User: A phenylalanine juts from a loop of this Burkholderia phage tail protein, and an antibody Fv gathers around it.

Target: MNKEQIFAAITPATHQEPIKALGGAKLRFKELSGDARESLTRNMGDDFSNARFEALVVVSTVVDDRDNPMFTLDDVAALRKSRATAISEMAAVSMRINNIGAAAEADAAKN

Starting design: VH: QVQLLESGAELARPGASVKLSCKASGYTFTNDFLQWVRQRPGQGLEWIGAILPDFGYIRYSQKFKGKATLTADTSSSTASMQLSSLASEDSAVYYCARQSRFYDYWGQGTSVTVSS VL: DIQMTQSPSSLSASLGGKVTITCKANQDIYGYIAWYQHKPGKGPRLLIYYASKLQSGISSRFSGSGSGRDYSFSISNLEPEDAATYYCLQIYNDPSTFGGGTKLEIK

A model of the two together, with the target as the first chain:
Amino acid sequence: MNKEQIFAAITPATHQEPIKALGGAKLRFKELSGDARESLTRNMGDDFSNARFEALVVVSTVVDDRDNPMFTLDDVAALRKSRATAISEMAAVSMRINNIGAAAEADAAKN
Amino acid sequence: QVQLLESGAELARPGASVKLSCKASGYTFTNDFLQWVRQRPGQGLEWIGAILPDFGYIRYSQKFKGKATLTADTSSSTASMQLSSLASEDSAVYYCARQSRFYDYWGQGTSVTVSS
Amino acid sequence: DIQMTQSPSSLSASLGGKVTITCKANQDIYGYIAWYQHKPGKGPRLLIYYASKLQSGISSRFSGSGSGRDYSFSISNLEPEDAATYYCLQIYNDPSTFGGGTKLEIK
């Protein structure tokens, strides 16, 4: 495997997943790059909120059909005030594809 | 099966330090926050802090800043908490817990007794 | 910090009966609440998460409800093994905070 093949294989992929809270509509979730994971950490700050964390994960990963961000940081406040079950469902998908706090679904499968 | 196995009971003198460990198995250790909670005798549960091993991201309750230090060793799937400058009020049972969406699996608890 | 006021602090009930425990937060927590059973010598056990969702492997005798600041937890058809201390936990904002606990005795 050469350098070009390696970079192609490690390029962040996009995953399409149905969201029950959206009536089964599929959203696109992009894997976080190393830089994006670092940015997510910086944006969490010192005053942690699970609602804010989930909103940040959604903002960082949900993309449109051209892989452009669906949301910006300006949307975090509105996302935090949206239906919690919907935001948490989207965040759970984002976390699962990025191996961040997504073990609940894996644990259910192991049980 | 998800399992969190905590280290054995500790007996310490005032002013000493102890290091408690929590070994995880049955899930991907690096991907979930690992929480620390204590219960002092006759009291309720009290959150200490959390670590996300993949990022090295650590959160502390303000009460425990300077008292507790959280670390994780991804090669051994082990989270640790060092308690420093121990006093009698630090005598408690200390739990680790995994947070997926909520704290869904807990260790059995480690008893720490601080006595002169 | 979010205060979780849990009521009652203790409760005695008969086999086959039903009990309800409440937690009131001092601010909205948007369903980021769970309910735990705690027995001496063991780690707490998750029963209900996200206000109303039943944890895998937990009896449907346990239920939860509520929104905003006001949340309830119920155990129906009480069994002897339900004798324990029960806690709510909010994880909406740090520090995560527990209710004061409810010690349930089965008479």

What holds them together?

Reply: That residue, target Phe48, packs against heavy Phe33, Tyr57 and Arg59, while the light chain covers target Ser49 to Ala51. All structures and binding effects here are inferred by computation, not observed. Numbering runs sequentially along each chain, and residues not marked heavy or light are the target's.

User: How would a variant with light tyrosine 50 to tryptophan and light isoleucine 91 to arginine fare?

Reply: Likely worse than the start, our incumbent. Light Tyr50 hydrogen-bonds to Ser88, and light Ile91 packs against Asn50. The variant has no reliable pose; either larger side chain might crowd the site.

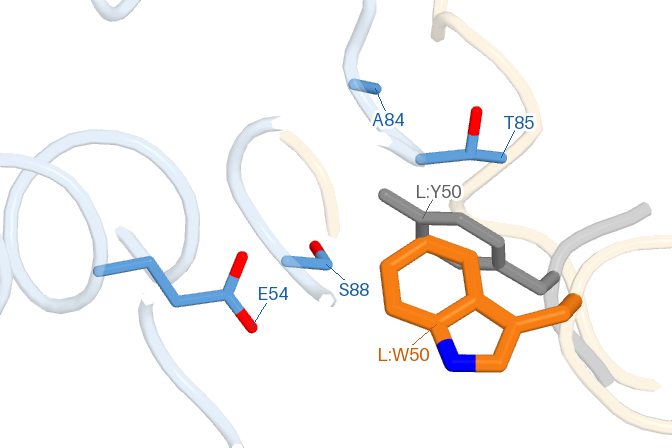
Light tyrosine 50 to tryptophan near Glu54 and Ser88, with the old side chain gray, the new orange and target residues blue. Here and below, any dashes link polar atoms that lie close in one sampled model; some don't hold up in repeat predictions, and the text doesn't count them.

User: What is the impact of heavy tyrosine 57 to aspartate?

Reply: Predicted binding strength decreases. The ring lies against Thr41, Met44 and Phe48. A short, charged side chain probably cannot cover that largely greasy patch, and no clear pose emerges.

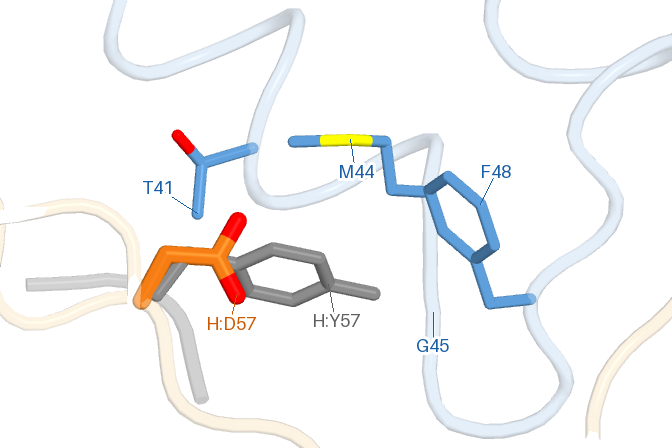
Heavy tyrosine 57 to aspartate, laid onto the earlier pose, near Met44 and Phe48.

User: Explain what heavy arginine 101 to isoleucine does.

Reply: It impairs modelled binding and leaves the pose uncertain. The arginine has no stable target contact here, so contacts do not explain the loss.

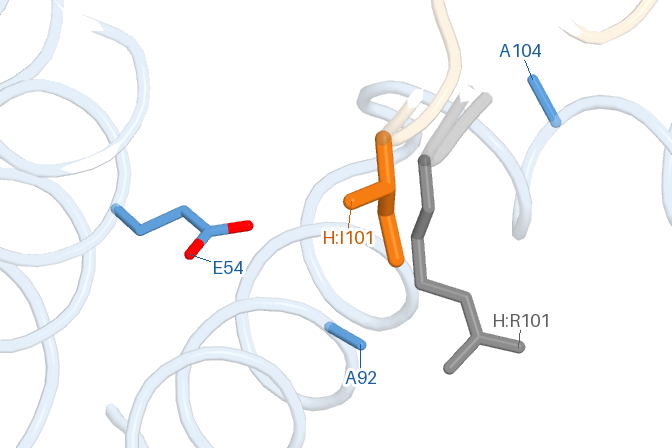
Heavy arginine 101 to isoleucine near Glu54 and Ala92.

User: Does light tyrosine 30 to aspartate damage the interface?

Reply: No, binding likely holds, and the incumbent stays. The tyrosine only grazes Ala84 and the aspartate makes no lasting contact, so little seems at stake.

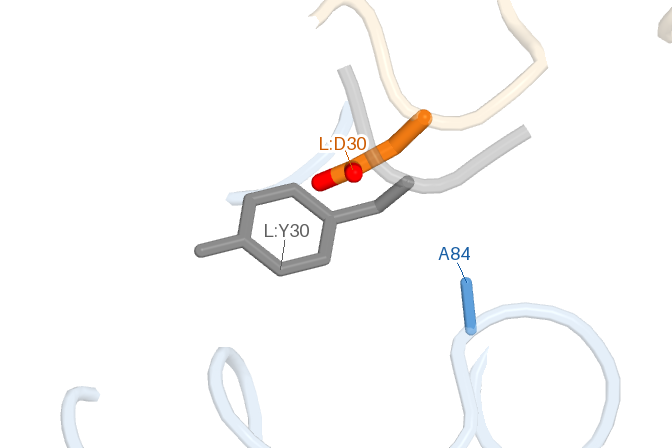
Light tyrosine 30 to aspartate near Ala84.

User: How would light tyrosine 92 to isoleucine compare?

Reply: Likely worse. The tyrosine packs against Ala51 while its backbone bonds to Ser49 and Asn50. With isoleucine the pose is unresolved; perhaps its branched side chain disturbs that backbone fit.

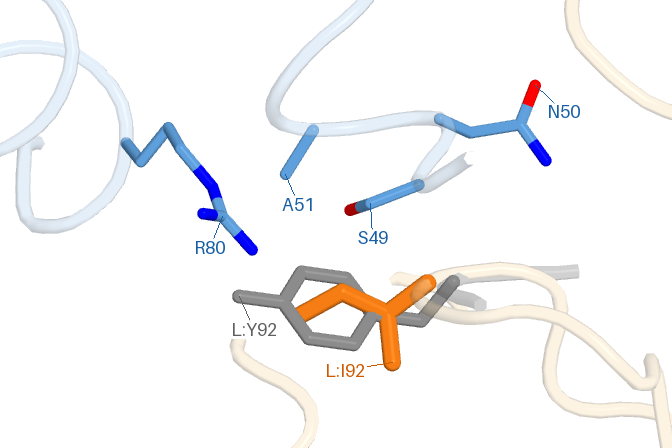
Light tyrosine 92 to isoleucine near Ser49, Asn50 and Ala51.

User: What is the effect of light isoleucine 91 to threonine alone?

Reply: Predicted binding strength increases, making this the incumbent. Isoleucine packs and bonds with Asn50; threonine's backbone bonds to the backbones of Asn50 and Ala51. A smaller, polar residue may seat better here. Heavy Phe33 also gains Met44 and Phe53, though light Asn93 loses Ser49.

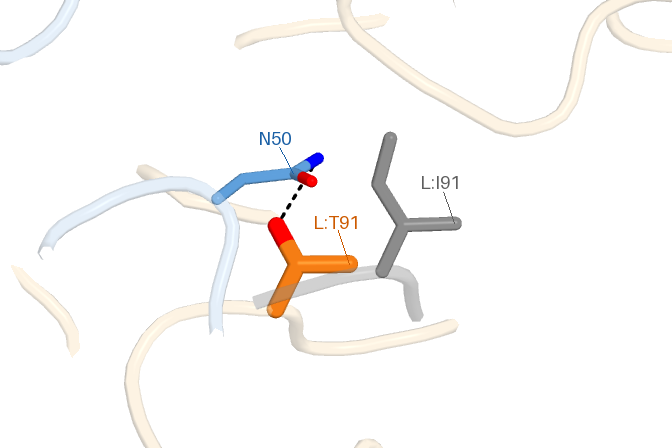
Light isoleucine 91 to threonine beside Asn50.

User: What do heavy glycine 26 to leucine, heavy arginine 101 to phenylalanine and light tyrosine 92 to threonine do?

Reply: They impair predicted binding, and the pose shifts. Heavy position 26 stays peripheral, heavy 101 trades a backbone bond to Asn50 for packing on Ser88, and light 92 loses Ser49, Ala51 and Arg80 while bonding to Asn50. The blame cannot be divided.

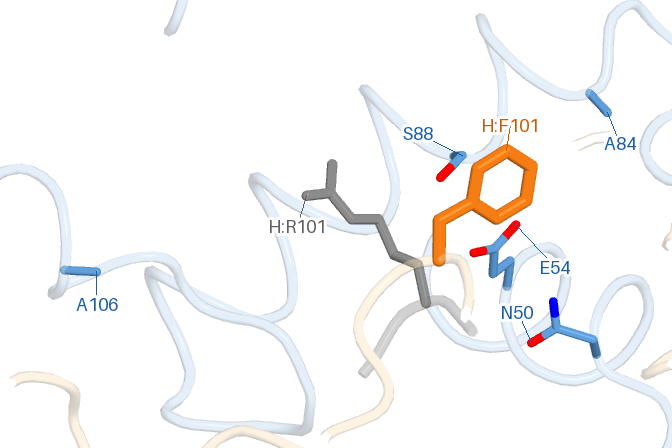
Heavy arginine 101 to phenylalanine near Asn50 and Ser88.

User: Does light aspartate 94 to serine hurt?

Reply: No, binding likely holds. Serine removes a like charge beside Asp47 and bonds to the Phe48 backbone, but heavy Phe33 loses Met44 and heavy Arg59 loses Phe48, perhaps cancelling the benefit. The incumbent stays.

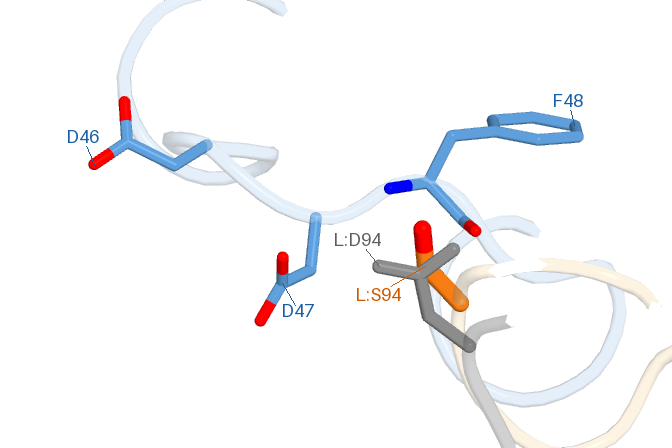
Light aspartate 94 to serine near Asp47 and Phe48.

User: How would light tyrosine 32 to phenylalanine fare?

Reply: Likely far worse, with no dependable pose. The tyrosine packs against Asn50, Ala51 and Ala84. Only its hydroxyl is removed, which bonds to Glu54 in the starting design, but the incumbent's contacts do not explain so large a loss.

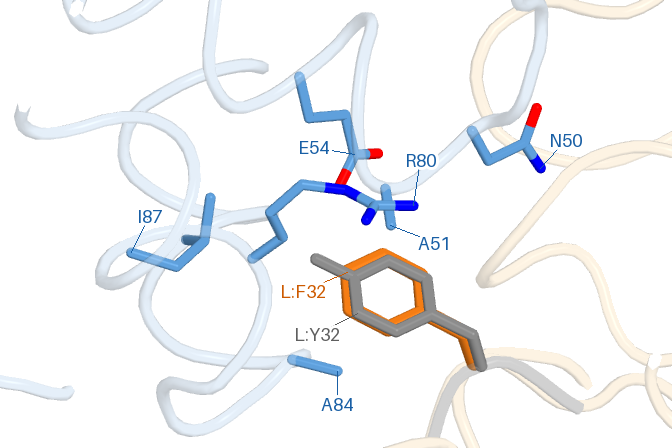
Light tyrosine 32 to phenylalanine, laid onto the earlier pose, near Asn50, Ala51 and Glu54.

User: Identify the impact of heavy aspartate 32 to phenylalanine, heavy aspartate 54 to asparagine and light aspartate 94 to serine.

Reply: Predicted binding strength increases greatly, and all three carry forward. Heavy Phe32 gives up a bond to Ala102 and packs on Gly101 and Ala103. Heavy Asn54 swaps the Arg37 salt bridge for a bond to the Asn99 backbone. Light Ser94 again relieves repulsion with Asp47. Since serine alone changes little, the heavy mutations probably contribute, though neither is isolated.

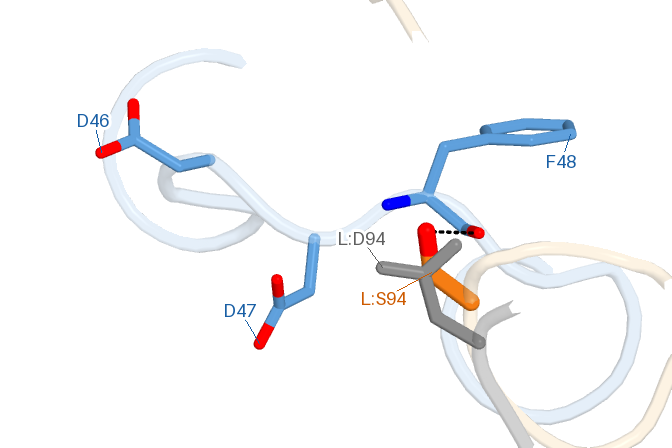
Light aspartate 94 to serine near Asp46, Asp47 and Phe48.

User: What does light lysine 53 to asparagine do?

Reply: It leaves modelled binding about unchanged and is not kept. Lysine rests on Thr85 and asparagine only brushes it, suggesting a minor contact.

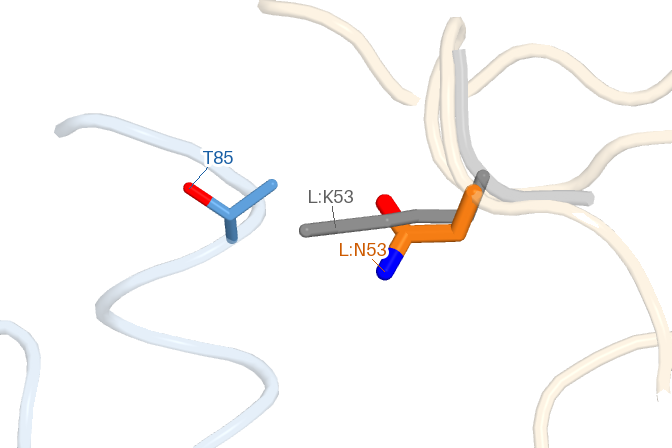
Light lysine 53 to asparagine beside Thr85.

User: Do heavy leucine 52 to glutamate and light tyrosine 92 to arginine damage the interface?

Reply: Yes, binding likely suffers badly. Heavy position 52 leaves hydrophobic Ile100 for Thr41. Light Arg92 keeps the backbone bonds but loses Ala51 and brings positive charge next to Arg80. Either could be responsible.

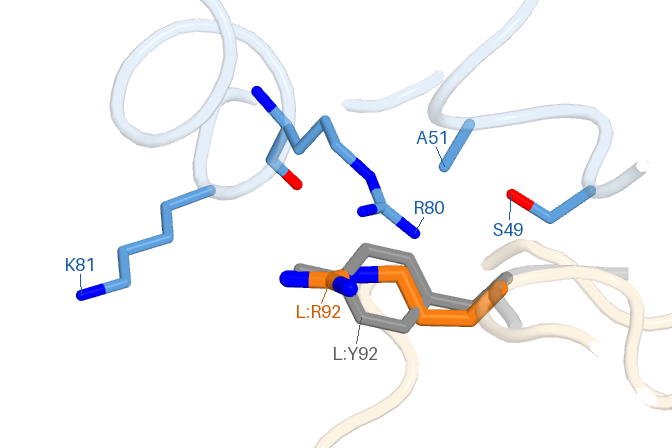
Light tyrosine 92 to arginine near Ala51 and Arg80.

User: How would heavy arginine 101 to lysine compare?

Reply: Likely on par, so arginine stays. Lysine keeps the backbone bond to Asn50 but drops the bond to Ser88. Given isoleucine's result, length or positive charge may matter more than that bond.

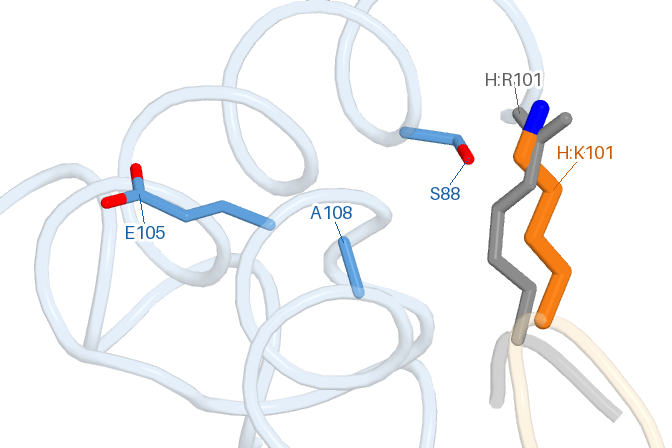
Heavy arginine 101 to lysine near Ser88 and Glu105.

User: What is the effect of heavy tyrosine 103 to isoleucine with light serine 96 to leucine?

Reply: Predicted binding strength increases, and both join the incumbent. Heavy position 103 has no persistent target contact either way. Light Leu96 reaches Phe48 and Ser49, which serine does not. That packing is a plausible cause, but the mutations are not separated.

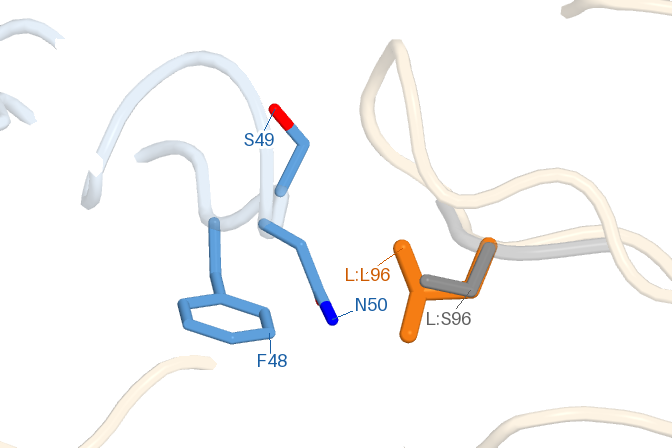
Light serine 96 to leucine near Phe48 and Ser49.

User: What does heavy tyrosine 57 to phenylalanine do?

Reply: It enhances predicted binding and is kept. The bond to the Asp47 backbone goes, but the ring retains Met44 and Phe48 and adds Thr41. Together with aspartate's result, this suggests the patch favors a hydrophobic ring over polarity.

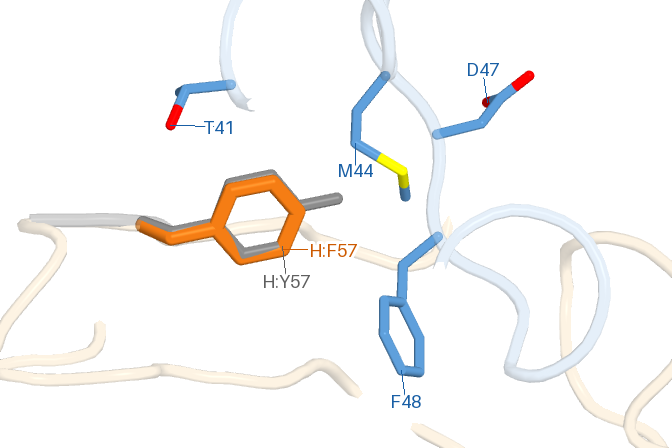
Heavy tyrosine 57 to phenylalanine near Thr41, Met44 and Phe48.

User: Which design is best overall?

Reply: This variant, predicted to bind far better than the start, with a confidently modelled interface.

Final design: VH: QVQLLESGAELARPGASVKLSCKASGYTFTNFFLQWVRQRPGQGLEWIGAILPNFGFIRYSQKFKGKATLTADTSSSTASMQLSSLASEDSAVYYCARQSRFIDYWGQGTSVTVSS VL: DIQMTQSPSSLSASLGGKVTITCKANQDIYGYIAWYQHKPGKGPRLLIYYASKLQSGISSRFSGSGSGRDYSFSISNLEPEDAATYYCLQTYNSPLTFGGGTKLEIK

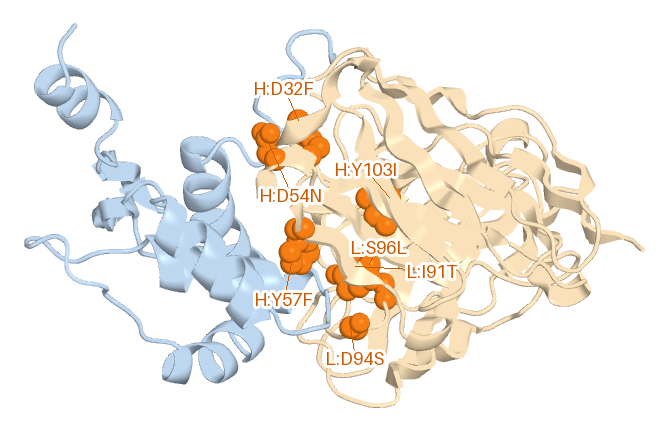
The final complex, target pale blue and binder pale orange, with side chains that differ from the start as orange spheres.

User: What does this target want from a binder?

Reply: The predictions favor aromatic rings at heavy 33, 55 and 57 over the surface running from Leu40 to Phe53, with Phe48 at its heart. Along Ser49 to Ala51, they favor backbone bonding from a small light Thr91 and from light Tyr92, alongside light Tyr32 with its hydroxyl. Heavy 101 suits arginine or lysine. Heavy Phe32, Asn54 and Ile103 and light Ser94 and Leu96 gain support only in combinations, while light 30 and 53 appear tolerant.

The predictions disfavor aspartate at heavy 57, isoleucine at heavy 101 or light 92, and phenylalanine at light 32. Less certainly, they argue against extra bulk at light 50 and 91, and against charge at heavy 52 or light 92.